Researcher: The target is the ribonuclease P protein component from an Acidobacteriota bacterium.

Target sequence: MPSHRLPPLRRIRRRDEFQHVFDQGRRVHGRYFTLVAAPNGGPSDRLGIVASRKIGGAVTRNRAKRLIREMFRRYTDSSSHPRSSRADIVVIPRAGMTEVAFDELVKDFEGSLGRIVRSSIS

Starting minibinder sequence: MSDEEAIERFRRLVGPEAGAEFRRRFEERLRNNPDPYRTDLAIFIDVFFEVTRENPNPGADEFLELFID

Predicted structure:
């Protein structure tokens, strides 16, 4: 059975959805991952993960994805989350991010995402 | 999978012209990358979406599945 907590998390799965984010989105290259995010016009934020086998073997890649999903869930689960717009967010982890303390990952994630949101105001 | 193996699989799935353009852009950006935080993976994926936007091919779906699970 999939996790009972799937409803808070939306996944970007199709190439055309990723393509749109990369065509329309803004990029931030943070310490531990690259974010690419674009407004989606929908009711919720969505997450896509792009990971190379070069970041490690299956265990390491799965750990990276789990950490990224948890950071995303934490970001989207707050009732205090700004409602200005929802975004499709693609995360590209760096090799070695699985060795970093979770609080440091969260700081980098939220800081990077804040830079995208602020830079998209016009 | 090495970068070389990935580029060759891209060429086979998306076509020889797109493959050549992918390799050319990827290698040039690696050489000329000014940002110490932009990784070779981030460059690789940017180039993938640029080339496949300019050269639509259903093989791009299959290639991308290698990265998005």
């Amino acid at each position: 059975m999939p996790s009972h907590r799937l409803p808070p998390l939306r996944r970007i799965r199709r190439r055309d959805e990723f393509q749109h984010v990369f065509d329309q989105g803004r990029r931030v290259h943070g310490r531990y991952f690259t974010l690419v995010a674009a407004p989606n016009g929908g009711p919720s934020d969505r997450l896509g993960i792009v990971a190379s086998r070069k970041i490690g073997g299956a265990v390491t890649r799965n750990r990276a994805k789990r950490l990224i999903r948890e950071m995303f869930r934490r970001y989207t689960d707050s009732s205090s989350h700004p409602r200005s717009s929802r975004a499709d967010i693609v995360v590209i982890p760096r090799a070695g991010m699985t060795e970093v303390a979770f609080d440091e990952l969260v700081k980098d994630f939220e800081g990077s995402l804040g830079r995208i949101v602020r830079s998209s105001i016009s | 999978m090495s970068d070389e193996e990935a580029i060759e699989r891209f060429r086979r799935l998306v076509g020889p012209e797109a493959g050549a353009e992918f390799r050319r852009r990827f290698e040039e950006r690696l050489r000329n990358n000014p940002d110490p935080y932009r990784t070779d993976l981030a460059i690789f994926i940017d180039v993938f979406f640029e080339v496949t936007r300019e050269n639509p091919n259903p093989g791009a779906d299959e290639f991308l599945e290698l990265f998005i699970d």

Modeller: All structures and effects on binding described here are computed predictions, not laboratory measurements.

Researcher: The first design has lysine in place of the binder's Ala60, which rests against target Arg15 from helix 4. What happens?

Modeller: The calculation strongly disfavors it, so the starting design remains the current lead. The lysine loses the Arg15 contact and only grazes target Gln19. A long, positive side chain probably sits poorly beside an arginine.

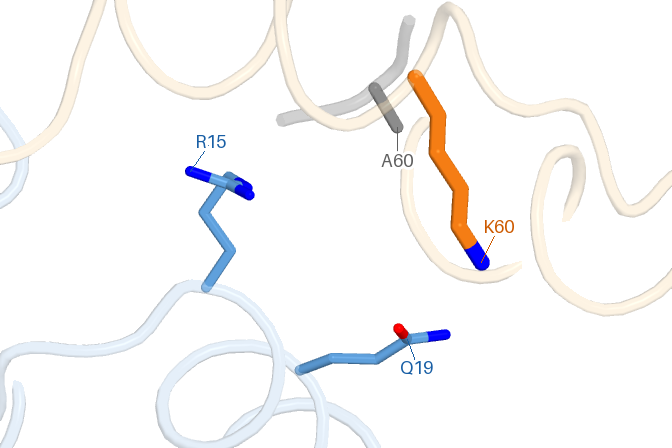
Lysine in place of Ala60, with the old side chain gray, the new one orange, and target Arg15 and Gln19 blue. Dashes in these pictures mark polar contacts in a single prediction; the text goes by what most predictions agree on, which may be fewer bonds.

Researcher: Binder Phe49, in helix 3, lies against target Phe18, Gln19 and Phe22. What about threonine in its place?

Modeller: That design is far inferior by the score. It has no reliable predicted placement on the target. Threonine may be too small and polar to cover those aromatic rings.

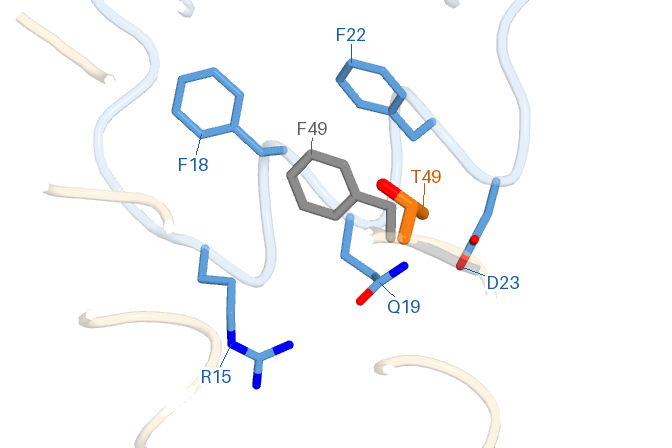
Threonine in place of Phe49, overlaid on the earlier pose near target Phe18, Gln19 and Phe22.

Researcher: Next come glutamate in place of Thr39, a loop residue touching target Arg94, and tryptophan in place of Ile45, which meets target Phe22 and Val50 from helix 3.

Modeller: Predicted binding is about the same, and neither is kept. Glu39 lies against target His29, while Trp45 keeps the isoleucine's partners. Backbone hydrogen bonds appear elsewhere as some packing disappears, so gains and losses may cancel.

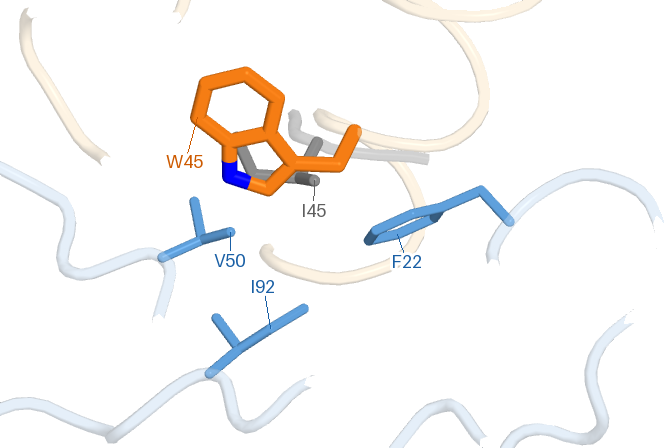
Tryptophan in place of Ile45, with target Phe22, Val50 and Ile92.

Researcher: What does tryptophan in place of Phe49 do against target Phe18, Gln19 and Phe22?

Modeller: The modelled interaction gets much weaker. Tryptophan retains those partners and reaches target Arg15, but binder Ala60 loses its packing with Arg15, as does binder Arg53 with target Asp23. The larger ring may crowd its neighbours out of position.

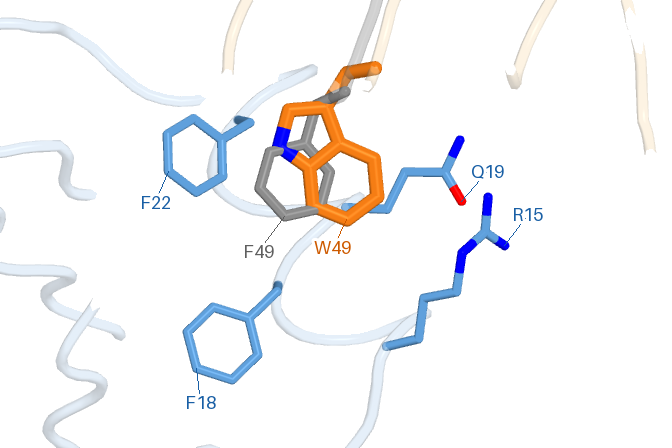
Tryptophan in place of Phe49, with target Arg15, Phe18, Gln19 and Phe22.

Researcher: And isoleucine in place of Leu41, the helix 3 residue that touches target Ser52 and Ile92?

Modeller: It is expected to be a weaker binder. Those contacts survive, but others go, including binder Tyr37 with target Arg31 and binder Ala42 with target Thr34. Branching closer to the backbone may change how the helix sits.

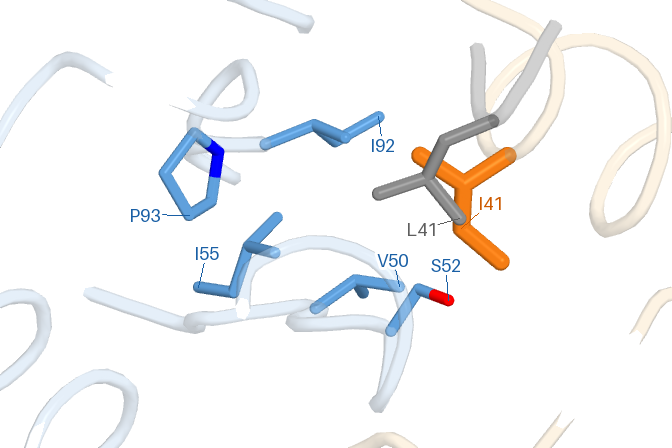
Isoleucine in place of Leu41, with target Val50, Ser52 and Ile92.

Researcher: How does serine in place of Thr39 fare, where the loop meets target Arg94?

Modeller: It is favored by the calculation and becomes the current lead. Ser39 sits against target Thr34, and binder Leu41 gains contact with target Val50. Shedding a methyl group may let the loop and adjoining helix settle closer.

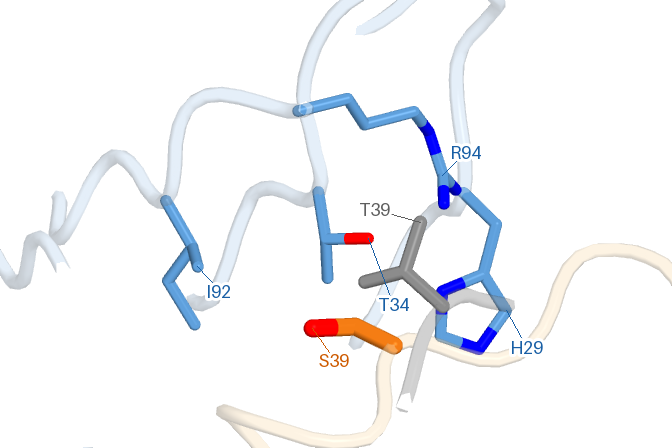
Serine in place of Thr39, with target His29, Thr34, Ile92 and Arg94.

Researcher: With Ser39 carried forward, binder Arg38 in the same loop only brushes target His29 and Arg94. What about tyrosine in its place?

Modeller: The score hardly moves, so arginine stays. Tyrosine leans on His29, but binder Leu41 loses target Val50, perhaps an even trade.

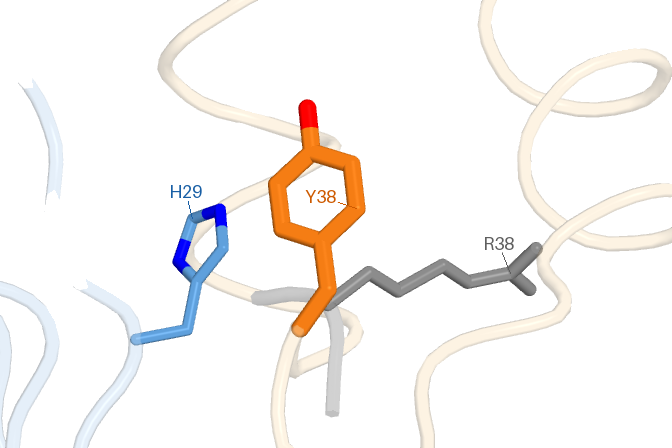
Tyrosine in place of Arg38, with target His29.

Researcher: Take phenylalanine in place of both Tyr37 and Ile45. The former's backbone hydrogen-bonds to target Arg94, and the latter touches target Phe22 and Val50.

Modeller: The pair is roughly level with the current lead and is not adopted. Those contacts all persist. A backbone bond needs no tyrosine hydroxyl, and position 45 seems to have room for a larger hydrophobic group.

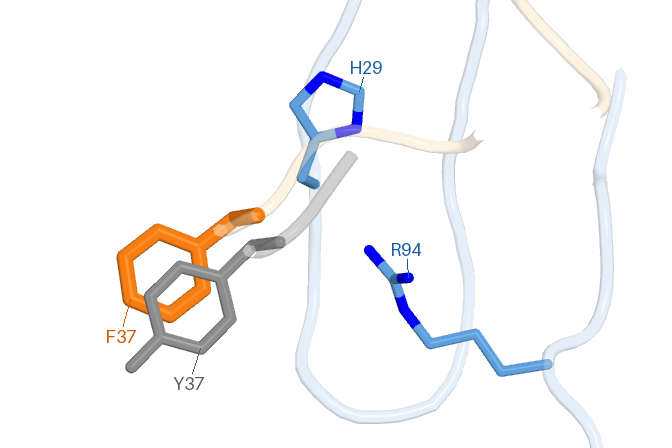
Phenylalanine in place of Tyr37, with target His29 and Arg94.

Researcher: What about serine in place of Asn57, a binder loop residue just within reach of target Arg15?

Modeller: Expected binding is essentially unchanged, and Asn57 stays. Serine also only skims Arg15, so this exchange of small polar residues is probably too peripheral to matter.

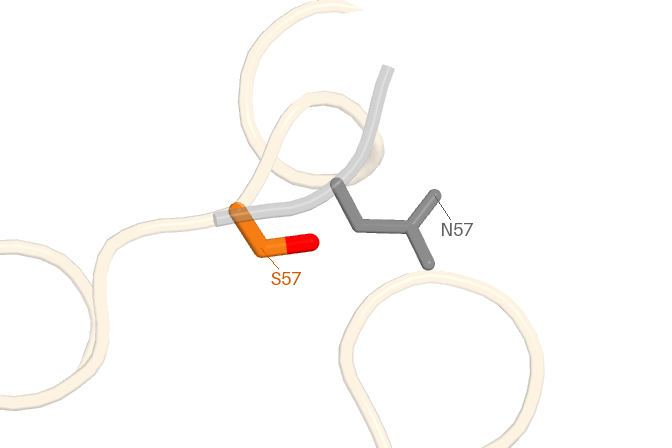
Serine in place of Asn57, with no target residue near enough to draw.

Researcher: Now serine in place of Phe49, facing target Phe18, Gln19 and Phe22.

Modeller: That is predicted to diminish binding sharply. No bound arrangement emerges with confidence. As with threonine, the likely cause is the loss of hydrophobic bulk against the target's rings.

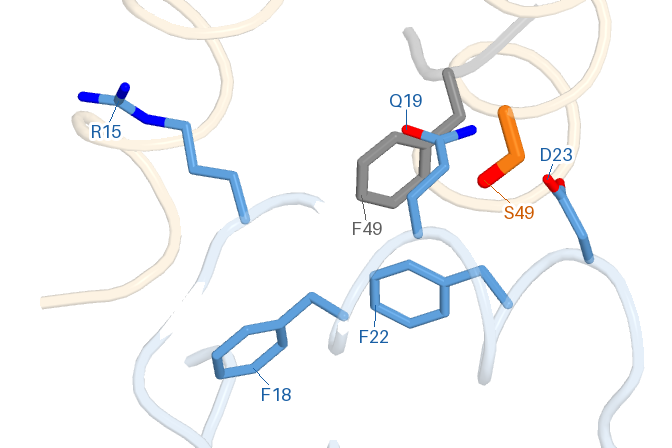
Serine in place of Phe49, with target Phe18, Gln19 and Phe22.

Researcher: What follows from asparagine in place of Tyr37, the loop residue whose backbone bonds to target Arg94?

Modeller: The calculation has no real preference, and the current lead stands. Asn37 makes the same bond, suggesting that the main chain matters more here than the ring.

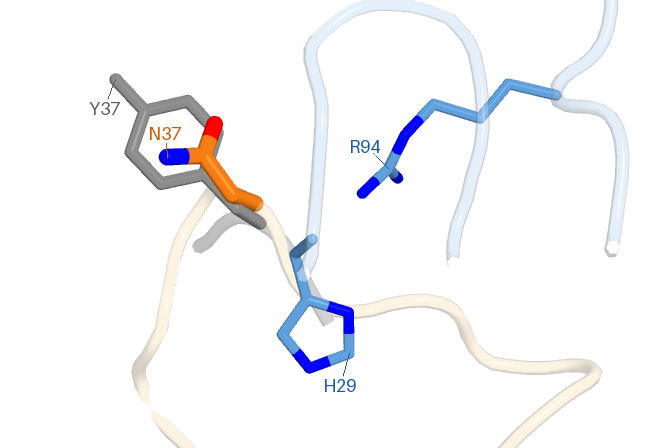
Asparagine in place of Tyr37, with target His29 and Arg94.

Researcher: And tyrosine in place of Phe49, at the target patch formed by Phe18, Gln19 and Phe22?

Modeller: By the score it is far inferior. Its placement is too uncertain for contacts to explain why. Since tyrosine adds only a hydroxyl, the site may lack the space or a hydrogen-bond partner for that group.

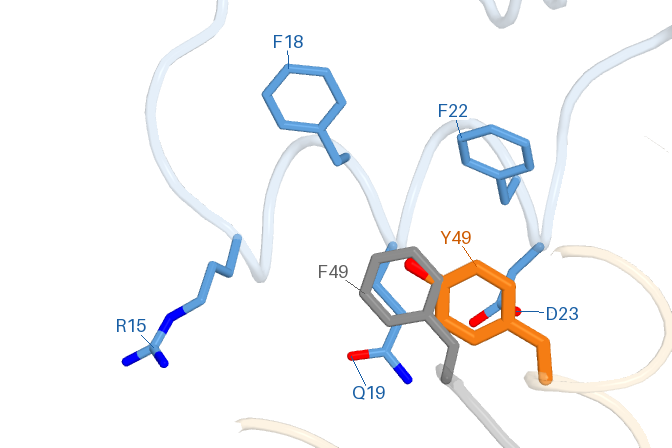
Tyrosine in place of Phe49, with target Phe18, Gln19 and Phe22.

Researcher: One design combines tyrosine in place of Arg38, which grazes target His29 and Arg94, with lysine in place of Ile68, a tail residue resting on target Phe18.

Modeller: The modelled interaction is about as strong as before, so neither carries forward. Tyr38 again meets His29. Lys68 keeps Phe18 and hydrogen-bonds to the backbone of target Arg13. Its hydrocarbon stem may stand in for isoleucine.

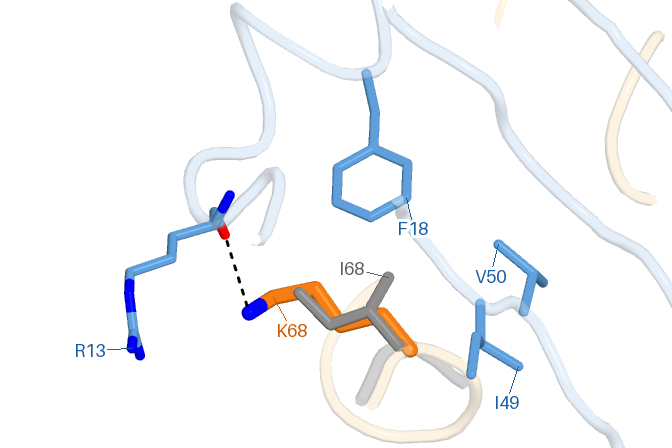
Lysine in place of Ile68, with target Arg13, Phe18, Ile49 and Val50.

Researcher: Consider aspartate in place of Tyr37, backbone-bonded to target Arg94, with leucine in place of Phe49, which covers target Phe18, Gln19 and Phe22.

Modeller: Together they leave predicted binding much as it is, and the current lead is retained. Asp37 keeps the bond and touches target His29, while Leu49 holds the phenylalanine's partners. Leucine plausibly fits because it is nonpolar and moderately sized, though the aspartate could be masking a cost.

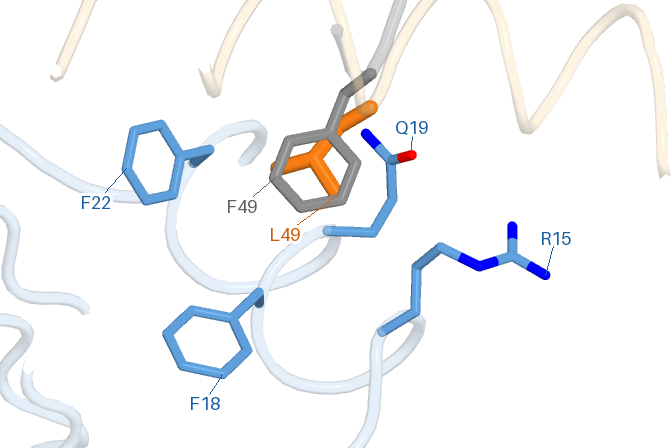
Leucine in place of Phe49, with target Arg15, Phe18, Gln19 and Phe22.

Researcher: What about alanine in place of Thr52, which lightly contacts target Arg15 from helix 3, plus valine in place of Ile68, against target Phe18?

Modeller: This design is superior by the score and becomes the current lead. Ala52 skims target Arg15 and Gln19, and Val68 stays on Phe18. Binder Arg38 gains a hydrogen bond to target His29, while binder Leu41 loses target Val50. These contacts do not clearly explain the gain, and neither replacement can be credited alone.

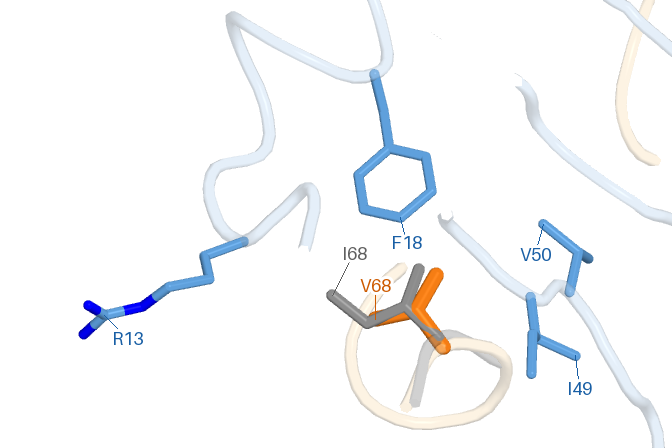
Valine in place of Ile68, with target Arg13, Phe18, Ile49 and Val50.

Researcher: In helix 4 of that design, Asp61 forms a salt bridge with target Arg15, while Phe67 touches target Ser52 and pairs backbones with target Ala51. What about asparagine in place of Asp61 and aspartate in place of Phe67?

Modeller: A much weaker binder is expected, and both are dropped. The binder shifts on the target. Asn61 hydrogen-bonds to Arg15 without the charge pairing, and Asp67 now pairs backbones with target Ile49 and forms a salt bridge with target Arg69. Losing the ring, the original salt bridge or both could be responsible.

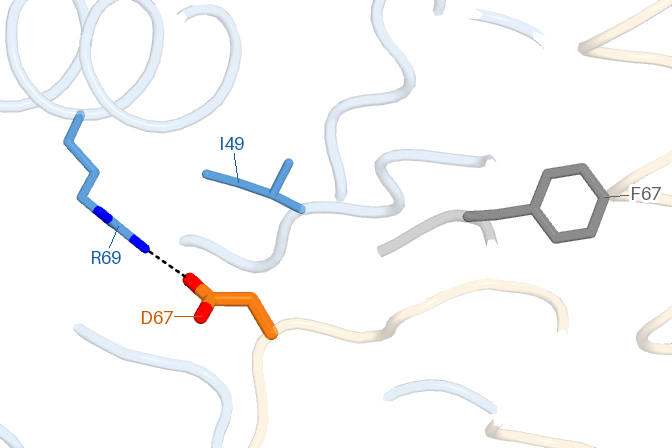
Aspartate in place of Phe67, with the old binder overlaid on the new pose near target Ile49 and Arg69.

Researcher: How about phenylalanine in place of Leu41, beside target Ser52 and Ile92?

Modeller: It is predicted to boost binding and joins the current lead. Phe41 keeps those partners and adds target Val50 and Ala51. Binder Met1 and the backbone of binder Leu66 also reach the target's Arg53. The broad ring probably covers this largely nonpolar surface more fully than leucine or isoleucine.

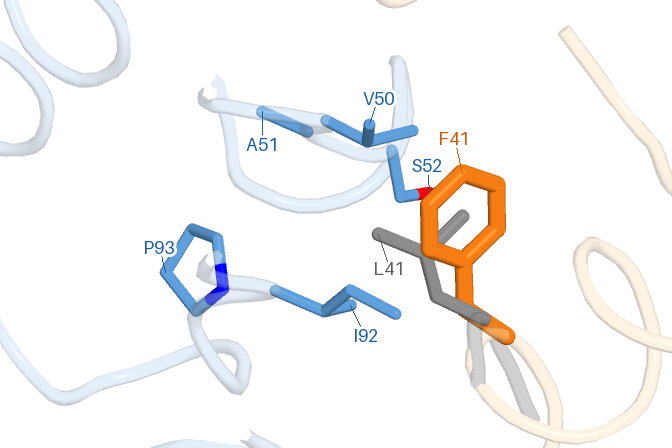
Phenylalanine in place of Leu41, with target Val50, Ala51, Ser52 and Ile92.

Researcher: Binder Phe67 now lies against target Ala51 and Arg53, still backbone-bonded to Ala51. What does leucine in its place do?

Modeller: The calculation disfavors it, so Phe67 stays. Leucine preserves the backbone bond but loses the packing, which suggests that the ring itself contributes, perhaps by offering a flat face to the arginine.

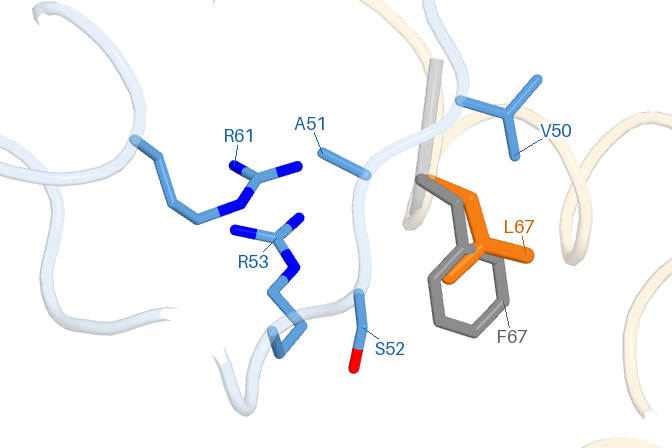
Leucine in place of Phe67, with target Ala51, Ser52 and Arg53.

Researcher: And asparagine in place of Ser39, which in the current lead makes only glancing contact with target Arg94?

Modeller: The two designs are comparable by the score, and serine remains. Asn39 hydrogen-bonds to target Thr34 and the backbone of target Ile92, and rests against Arg94. Binder Tyr37 and Arg38 lose their packing with target His29, however, possibly offsetting the new bonds.

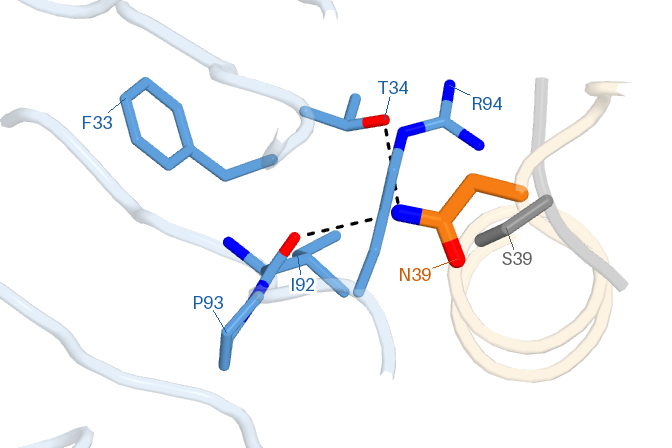
Asparagine in place of Ser39, with target Thr34, Ile92 and Arg94.

Researcher: Which design is best overall?

Modeller: The one with serine in place of Thr39, phenylalanine in place of Leu41, alanine in place of Thr52 and valine in place of Ile68. It is far superior to the start by the score, and its interface is confidently predicted.

Its sequence is: MSDEEAIERFRRLVGPEAGAEFRRRFEERLRNNPDPYRSDFAIFIDVFFEVARENPNPGADEFLELFVD

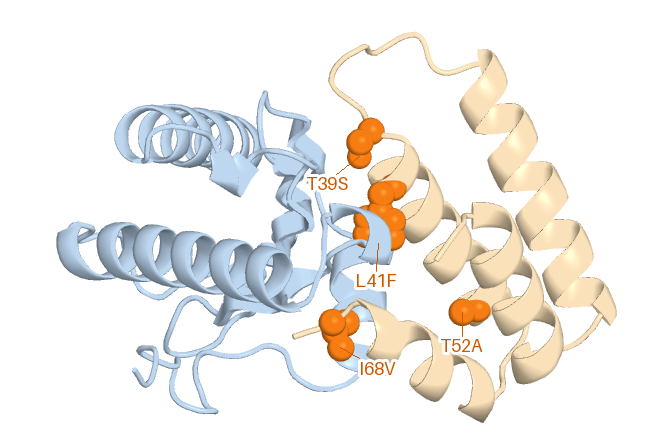
The final complex, with the target pale blue, the binder pale orange and side chains that differ from the start as orange spheres.

Researcher: What does this target want from a binder?

Modeller: The predictions favor a hydrophobic core: binder Phe41 over target Val50, Ala51, Ser52 and Ile92, binder Ile45 on target Phe22 and Val50, binder Phe49 on target Phe18 and Phe22, and binder Phe67 against target Ala51 and Arg53. Binder Leu64 and Val68 add further cover for target Phe18.

Around that core, the modelled interface matches a basic target with acidic residues. Binder Asp3, Asp46, Asp61 and Asp69 pair with target Lys54, Arg27, Arg15 and Arg69, respectively. The predictions also favor serine over threonine at binder position 39, and Ala52 together with Val68, while positions 37, 38, 45 and 57 appear to tolerate the replacements tried.

Binder position 49 looks the most selective, favoring phenylalanine or possibly leucine over small polar residues, tyrosine and tryptophan. The predictions also argue against lysine at 60, isoleucine at 41, leucine at 67, and asparagine at 61 combined with aspartate at 67.